# Nanobody variants against a DUF3144 protein

The target was a DUF3144 domain-containing protein from Burkholderiaceae. The site was a largely helical surface, rich in nonpolar side chains and bordered by a polar loop.

Target sequence: MTLETTLQQFQDSLPGTDAFVTVKKATRELIDADPAHAAAYFLLYGFARSYVLLYEDQAVTMDFAEAAKQELLGYMQGIARTLHGESAALLAEMNRIVSAYQGGKKTF

Starting nanobody (VHH): QLQLVESGGGLVQAGGSMRLSCAASRNIINYLVGWHRQAPGKQRELVAKIFEERIYYADSVKGRFTISRDNTKNTVYLQMNSLKVEDTAVYYCAAAGLFGFEDYWGQGTQVTVSS

Predicted structure:
């Protein structure tokens, strides 16, 4: 299991809590399996966990669920693009994601 | 470690009221706290949850149950009104930090509604 495999599964899934549960479980395992990138995995894990806790067992609109999917997908894509490159590039991408998350209307 | 202790359960007649308490061993202001229940032979189900101003109720209890929190006492309450026999279950308190690895659960308190 890799972040890239998890990303592809998430991209192909229907919007909603089940898709976020899959990301949450996969990123939790990646923290243990690839501790050199634990901070990146923990950031994605935290986003997925937040959505699950807030919205499991609730009805949400399709527009909301799709927006949430696209937000997390964008973060996952950025991490995946930089994960195996230079450490400075990964750190910069993580910081960009945190800034975007803080400054935007977040679905989670 | 966060410890949760439920209290307030017992026997009540249908139509009656009961308040459950979930006392936490430390501050839970930044936790999502929920009440769950499990009736004999059934799966555990979410009853209500609270995080900041966000409150959710299961459809089966809307209008009858109220969740609230008192941050000065590190306690979350479930006020149960108009109780029905089908509300009979063990009620569990659970807490989770949004950026945490662990969920915390109490031991449960029995609520029995007699007709």
């Amino acid at each position: 299991m890799t972040l890239e495999t998890t990303l592809q599964q998430f991209q192909d899934s229907l919007p909603g809590t089940d898709a976020f549960v899959t990301v949450k479980k996969a990123t939790r395992e990646l923290i243990d399996a690839d501790p050199a990138h634990a901070a990146a995995y923990f950031l994605l894990y935290g986003f997925a966990r937040s959505y699950v806790l807030l919205y499991e067992d609730q009805a949400v609109t399709m527009d909301f669920a799709e927006a949430a999917k696209q937000e997390l997908l964008g973060y996952m894509q950025g991490i995946a693009r930089t994960l195996h490159g230079e450490s400075a590039a990964l750190l910069a991408e993580m910081n960009r994601i945190v800034s975007a998350y803080q400054g935007g209307k977040k679905t989670f | 470690q966060l410890q949760l202790v439920e209290s307030g359960g017992g026997l009540v007649q249908a139509g009656g009221s009961m308040r459950l308490s979930c006392a936490a061993s430390r501050n839970i202001i930044n936790y999502l706290v929920g009440w769950h229940r499990q009736a004999p032979g059934k799966q555990r189900e979410l009853v209500a949850k609270i995080f900041e101003e966000r409150i959710y109720y299961a459809d089966s209890v809307k209008g009858r149950f109220t969740i609230s929190r008192d941050n000065t006492k590190n306690t979350v309450y479930l006020q149960m009104n108009s109780l029905k026999v089908e509300d009979t279950a063990v009620y569990y308190c659970a807490a989770a930090g949004l950026f945490g690895f662990e969920d915390y659960w109490g031991q449960g308190t029995q609520v029995t509604v007699s007709s």

All structures and binding effects described here were computed, and none was measured. Residues are numbered sequentially along each chain, not by an antibody scheme. Each candidate carried one binder mutation and was compared with the parent sequence, the best design up to that point.

## CDR3 and CDR2 across the helices and loop

The first candidate, L98A, shortened a CDR3 leucine that lay against target Ser50 and Leu53. It was predicted to improve binding and became the parent sequence. Ala98 touched only target Ser50. Binder Leu46 gained contact with target Asp57, while binder Lys49 lost its hydrogen bond to the backbone of target Glu56. The smaller side chain may have let the nanobody settle differently.

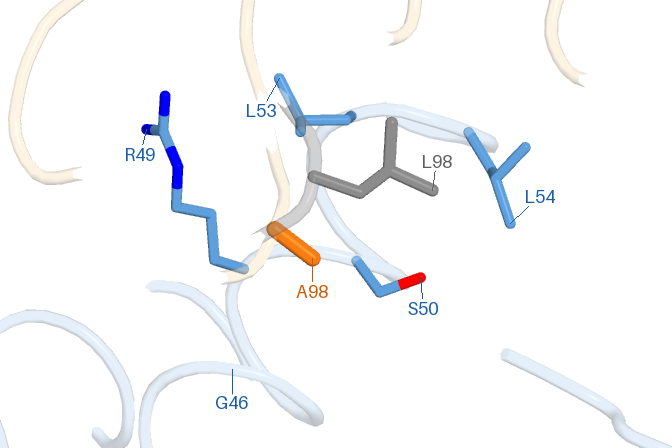
L98A near target Ser50 and Leu53, with the old side chain gray, the new one orange and target residues blue. Dashes in these pictures mark polar contacts in a single prediction; only those that persist from model to model count as bonds in the text.

F99I replaced the CDR3 ring that rested on target Phe42, Leu43 and Gly46. This candidate ranked far worse, and no reliable bound arrangement emerged. Glycine leaves a shallow opening on a helix face, which branched isoleucine probably covered less well than a flat ring.

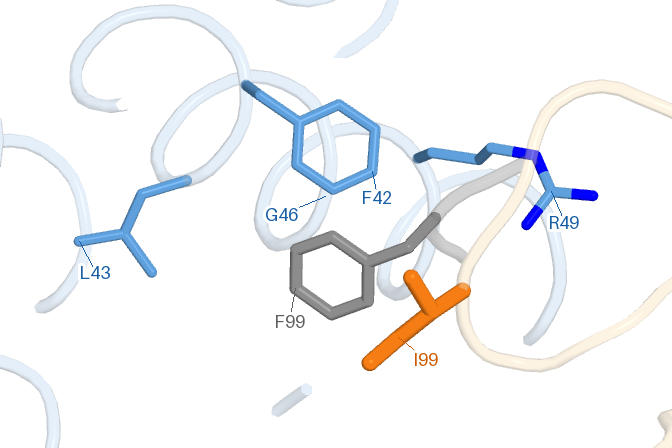
F99I beside target Phe42, Leu43 and Gly46.

In CDR2, F51E put a carboxylate where phenylalanine had touched target Leu54. The mutation was predicted to be strongly deleterious. The complex could not be modelled with confidence, plausibly because a charge against leucine gives up water without gaining a polar partner.

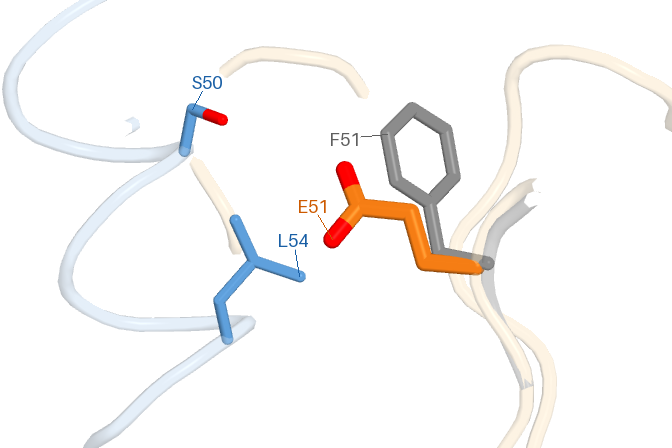
F51E laid onto the earlier design's pose, near target Ser50 and Leu54.

Y56N changed a CDR2 tyrosine that hydrogen-bonded to the backbone of target Asp57 and leaned on target Gln58. It scored below the parent sequence. Asn56 touched and hydrogen-bonded to Gln58, but the backbone of binder Glu102 lost its bond to target Arg49. The new polar contact apparently could not replace the larger side chain.

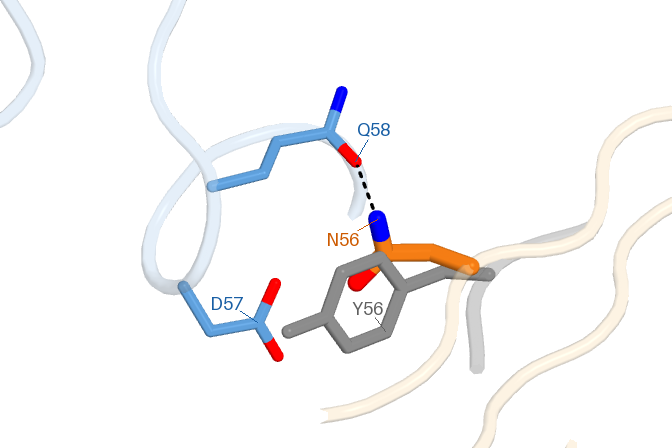
Y56N with target Asp57 and Gln58.

A98P introduced proline where alanine met target Ser50. It was predicted to impair binding. Pro98 held no consistent contact with the target, suggesting that its constrained backbone suited this part of CDR3 poorly.

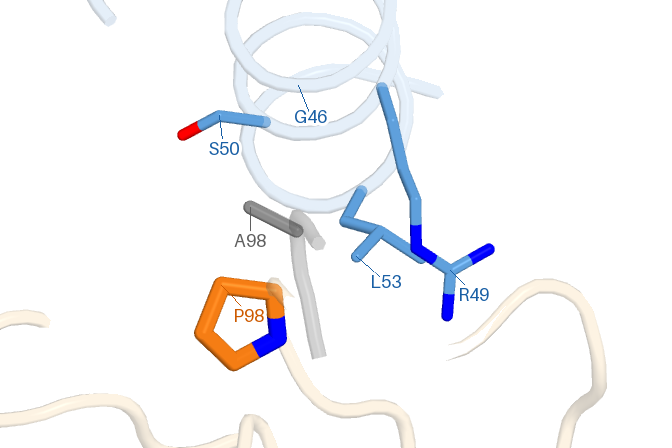
A98P near target Gly46, Arg49, Ser50 and Leu53.

Y56S kept a hydroxyl but removed the ring with which binder Tyr56 reached target Asp57 and Gln58. The candidate ranked worse. Ser56 only grazed Gln58, and the bond from binder Glu102 to target Arg49 was again lost. Serine was probably too short to span the gap.

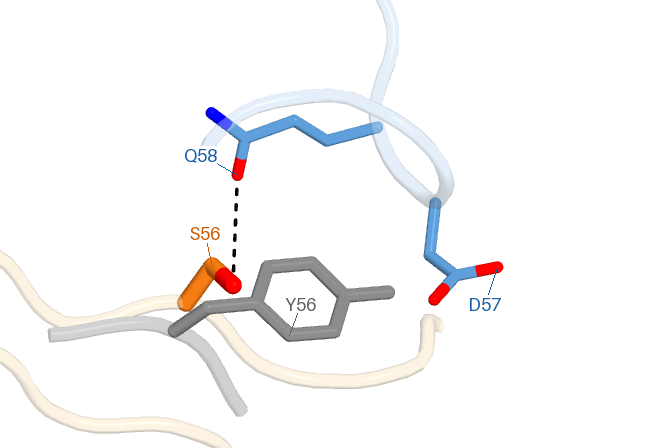
Y56S beside target Asp57 and Gln58.

Y56R offered the same two target residues a long, positively charged side chain in place of tyrosine. The effect was predicted to be deleterious. Arg56 lay against target Gln58 but formed neither the backbone hydrogen bond nor a salt bridge with target Asp57. A flexible chain may have fitted this loop less well than a ring.

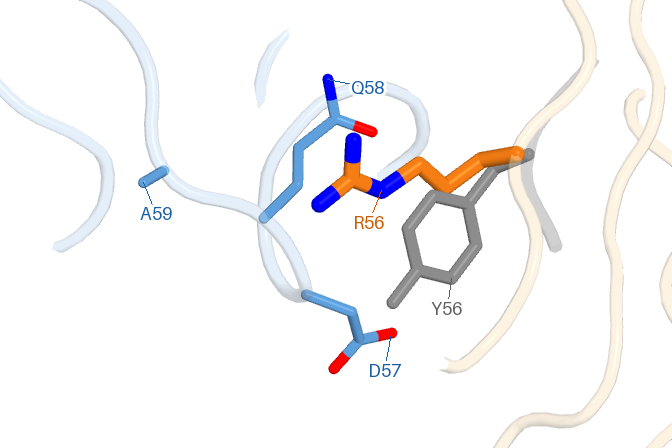
Y56R with target Asp57, Gln58 and Ala59.

Back in CDR3, F99S put a small polar residue where phenylalanine covered target Phe42, Leu43 and Gly46. It scored far below the parent sequence and gave no dependable placement. Serine presumably left most of this nonpolar patch uncovered.

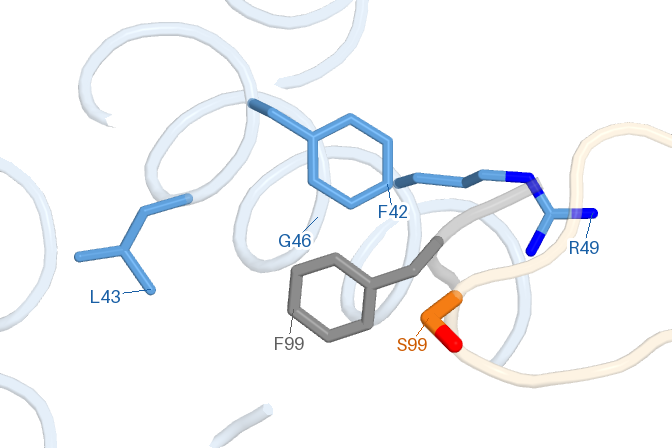
F99S near target Phe42, Leu43 and Gly46.

## CDR3 and CDR1 on the helical face

A96I enlarged a CDR3 alanine that sat against target Leu53. It was predicted to impair binding severely. The nanobody's position became uncertain, perhaps because a space suited to a methyl group could not take a branched side chain.

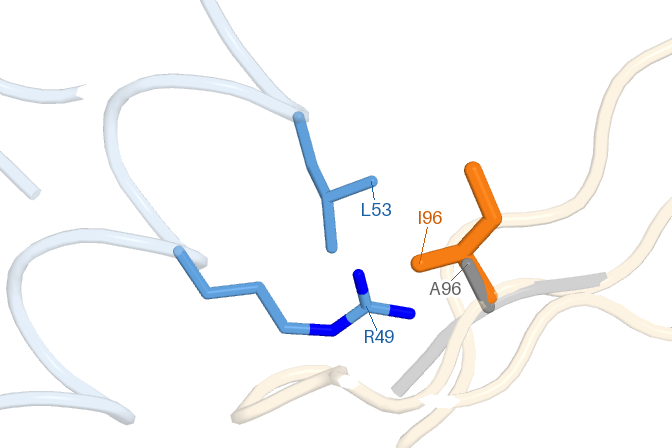
A96I laid onto the earlier design's pose, beside target Arg49 and Leu53.

F99Y added a hydroxyl to the ring contacting target Phe42, Leu43 and Gly46. This candidate ranked worse. Tyr99 kept Phe42 and Gly46 but lost Leu43. Binder Ala98 also left target Ser50, and binder Glu102 lost its bond to target Arg49. A polar tip in nonpolar surroundings may have shifted the ring and its loop.

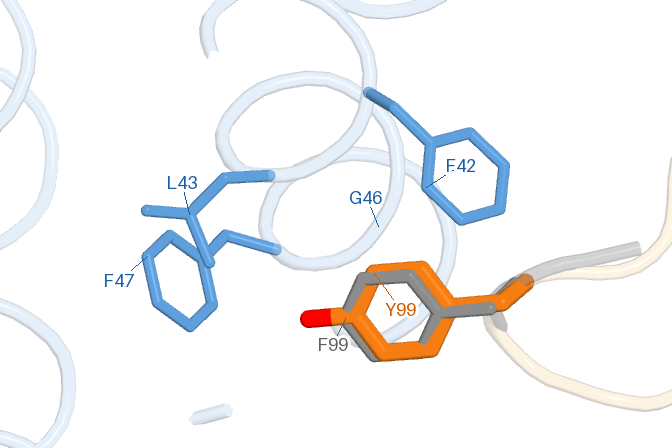
F99Y with target Phe42, Leu43, Gly46 and Phe47.

In CDR1, L32F placed an aromatic ring where leucine met target Leu53 and Leu54. It scored far below the parent sequence, with no convincing complex. Both residues are hydrophobic, so size or shape was the likelier cause.

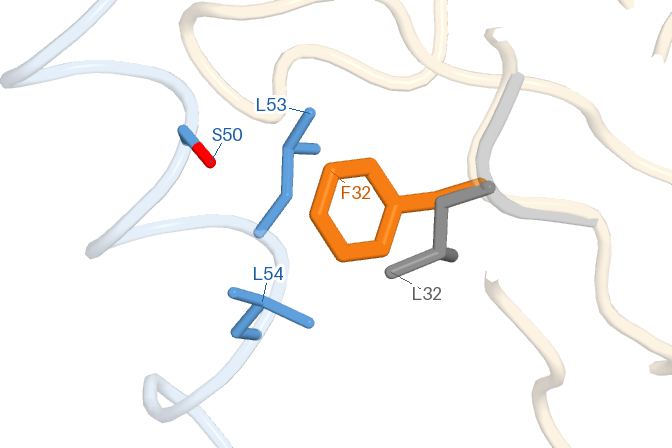
L32F laid onto the earlier design's pose, near target Ser50, Leu53 and Leu54.

G100R added a long, charged side chain at a CDR3 glycine whose backbone hydrogen-bonded to target Tyr45 and Arg49. The mutation was predicted to be strongly beneficial, and it joined L98A in the parent sequence. Arg100 kept the same backbone bonds, while binder Glu102 lost its bond to target Arg49. These contacts did not explain the gain, although replacing glycine may have steadied the loop. The result also suggested that losing the Glu102 bond need not be costly.

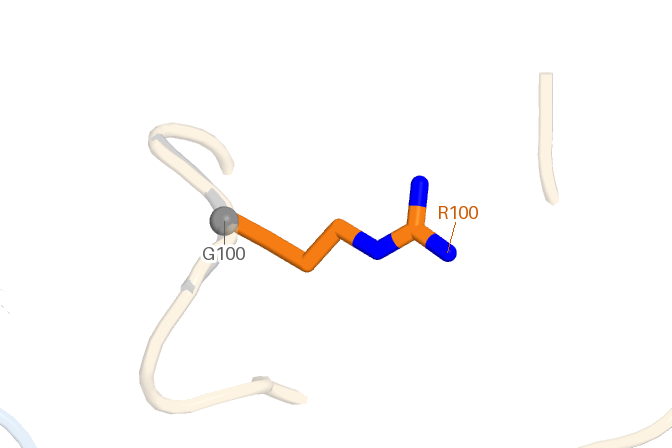
G100R, with no target residue close enough to be drawn.

## The CDR2 edge and the CDR3 nonpolar contacts

R54W replaced a CDR2 arginine that, in this parent sequence, touched target Leu54 and hydrogen-bonded to target Tyr55. The candidate ranked far worse and could not be placed reliably. A rigid indole may have been unable to reproduce arginine's combination of a slender stem and a polar tip.

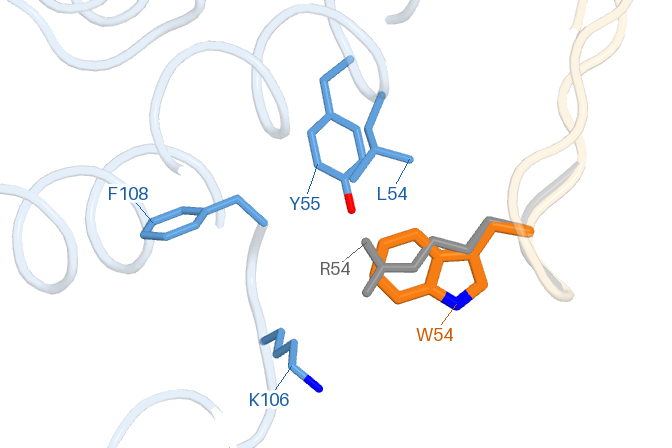
R54W laid onto the earlier design's pose, near target Leu54, Tyr55, Lys106 and Phe108.

F101T removed the CDR3 ring nestled among target Arg28, Ile31, Phe42 and Tyr45. It was predicted to impair binding greatly, and no well-defined binding mode remained. Threonine was probably too small and polar to fill that space.

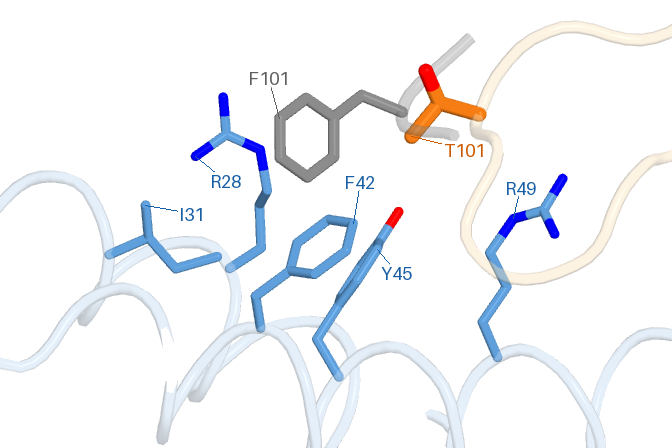
F101T among target Arg28, Ile31, Phe42 and Tyr45.

F99L substituted an aliphatic side chain for the ring on target Phe42, Leu43 and Gly46. It scored far below the parent sequence, leaving the bound geometry unresolved. Together with the isoleucine result, this suggested that hydrophobicity alone was insufficient here.

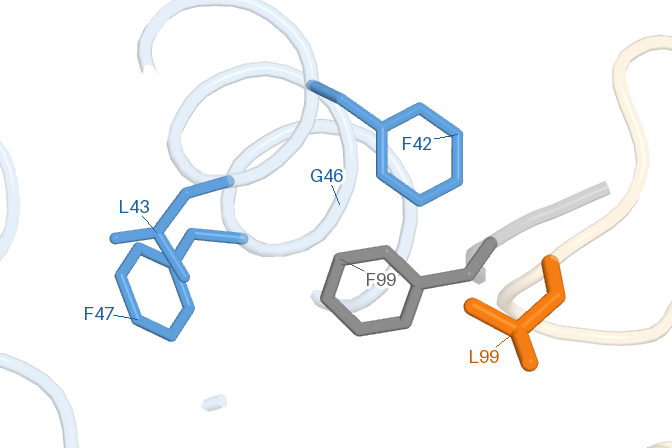
F99L beside target Phe42, Leu43, Gly46 and Phe47.

Y56F removed only the hydroxyl of binder Tyr56, which now lay against both target Asp57 and Gln58 and still bonded to the Asp57 backbone. It was predicted to be about neutral, and the parent sequence kept tyrosine. Phe56 touched both residues without the hydrogen bond, implying that the ring supplied most of this position's value.

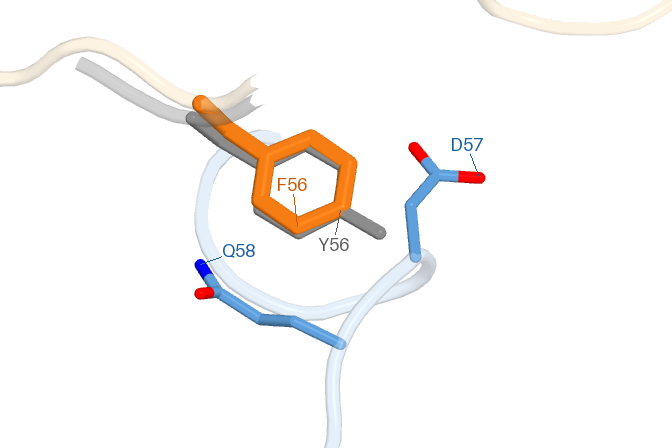
Y56F with target Asp57 and Gln58.

Y56R was then made in the background containing G100R, again replacing the tyrosine on target Asp57 and Gln58. It ranked worse. Arg56 touched and hydrogen-bonded to Gln58 but lost Asp57. As with asparagine, a bond to Gln58 seemed a poor exchange for aromatic packing.

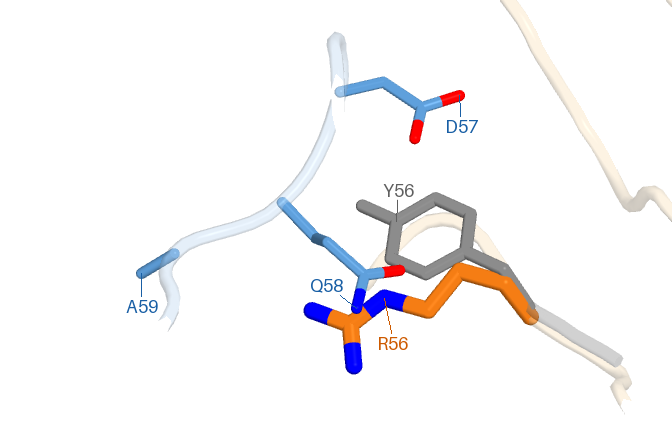
Y56R near target Asp57, Gln58 and Ala59.

F99W put a two-ring side chain in place of the phenylalanine on target Phe42, Leu43 and Gly46. It was predicted to improve binding and was carried forward. Trp99 retained those contacts, reached target Phe47 and Tyr101, and hydrogen-bonded to the backbone of target Phe42 and Leu43. The indole likely covered more of the patch while offering its NH to the helix.

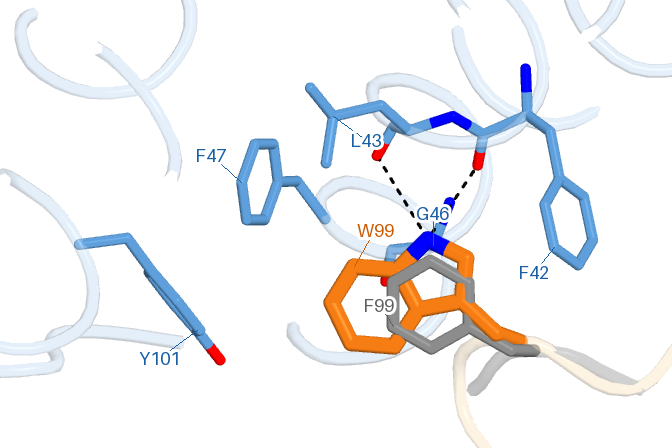
F99W among target Phe42, Leu43, Gly46, Phe47 and Tyr101.

## The whole interface

The best design was L98A/G100R/F99W. It ranked far better than the starting nanobody, and its interface was predicted with confidence.

Final sequence: QLQLVESGGGLVQAGGSMRLSCAASRNIINYLVGWHRQAPGKQRELVAKIFEERIYYADSVKGRFTISRDNTKNTVYLQMNSLKVEDTAVYYCAAAGAWRFEDYWGQGTQVTVSS

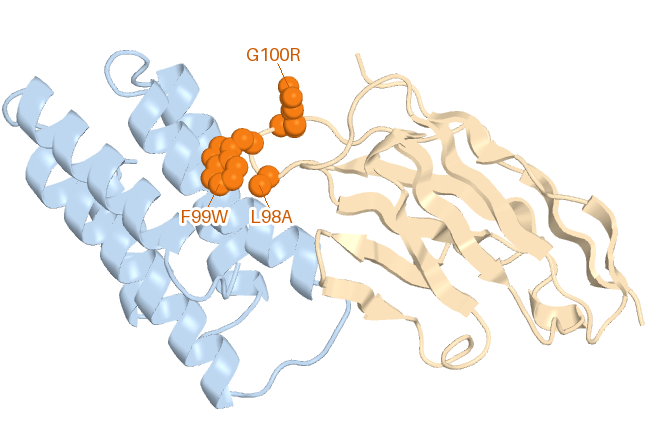
The final complex, with the target pale blue, the binder pale orange and the side chains of L98A/G100R/F99W as orange spheres.

The predictions favored two aromatic anchors in CDR3: tryptophan at 99, over target Gly46 and its nonpolar neighbours, and phenylalanine at 101, between target Ile31, Phe42 and Tyr45. Around them, they favored small alanines at binder positions 96 and 98, and arginine over glycine at 100. In the final model, target Arg49 was held by the backbones of binder Gly97 and Arg100 and by a salt bridge from binder Asp103, though positions 97 and 103 were never varied.

Outside CDR3, the preferred arrangement surrounded target Leu54 with binder Leu32, Phe51 and Arg54, and set tyrosine or phenylalanine at binder position 56 against target Asp57 and Gln58. The binder changes to avoid, on these predictions, were added bulk at 32 or 96, proline at 98, a negative charge at 51, tryptophan at 54, tyrosine at 99, and loss of the aromatic ring at 56, 99 or 101.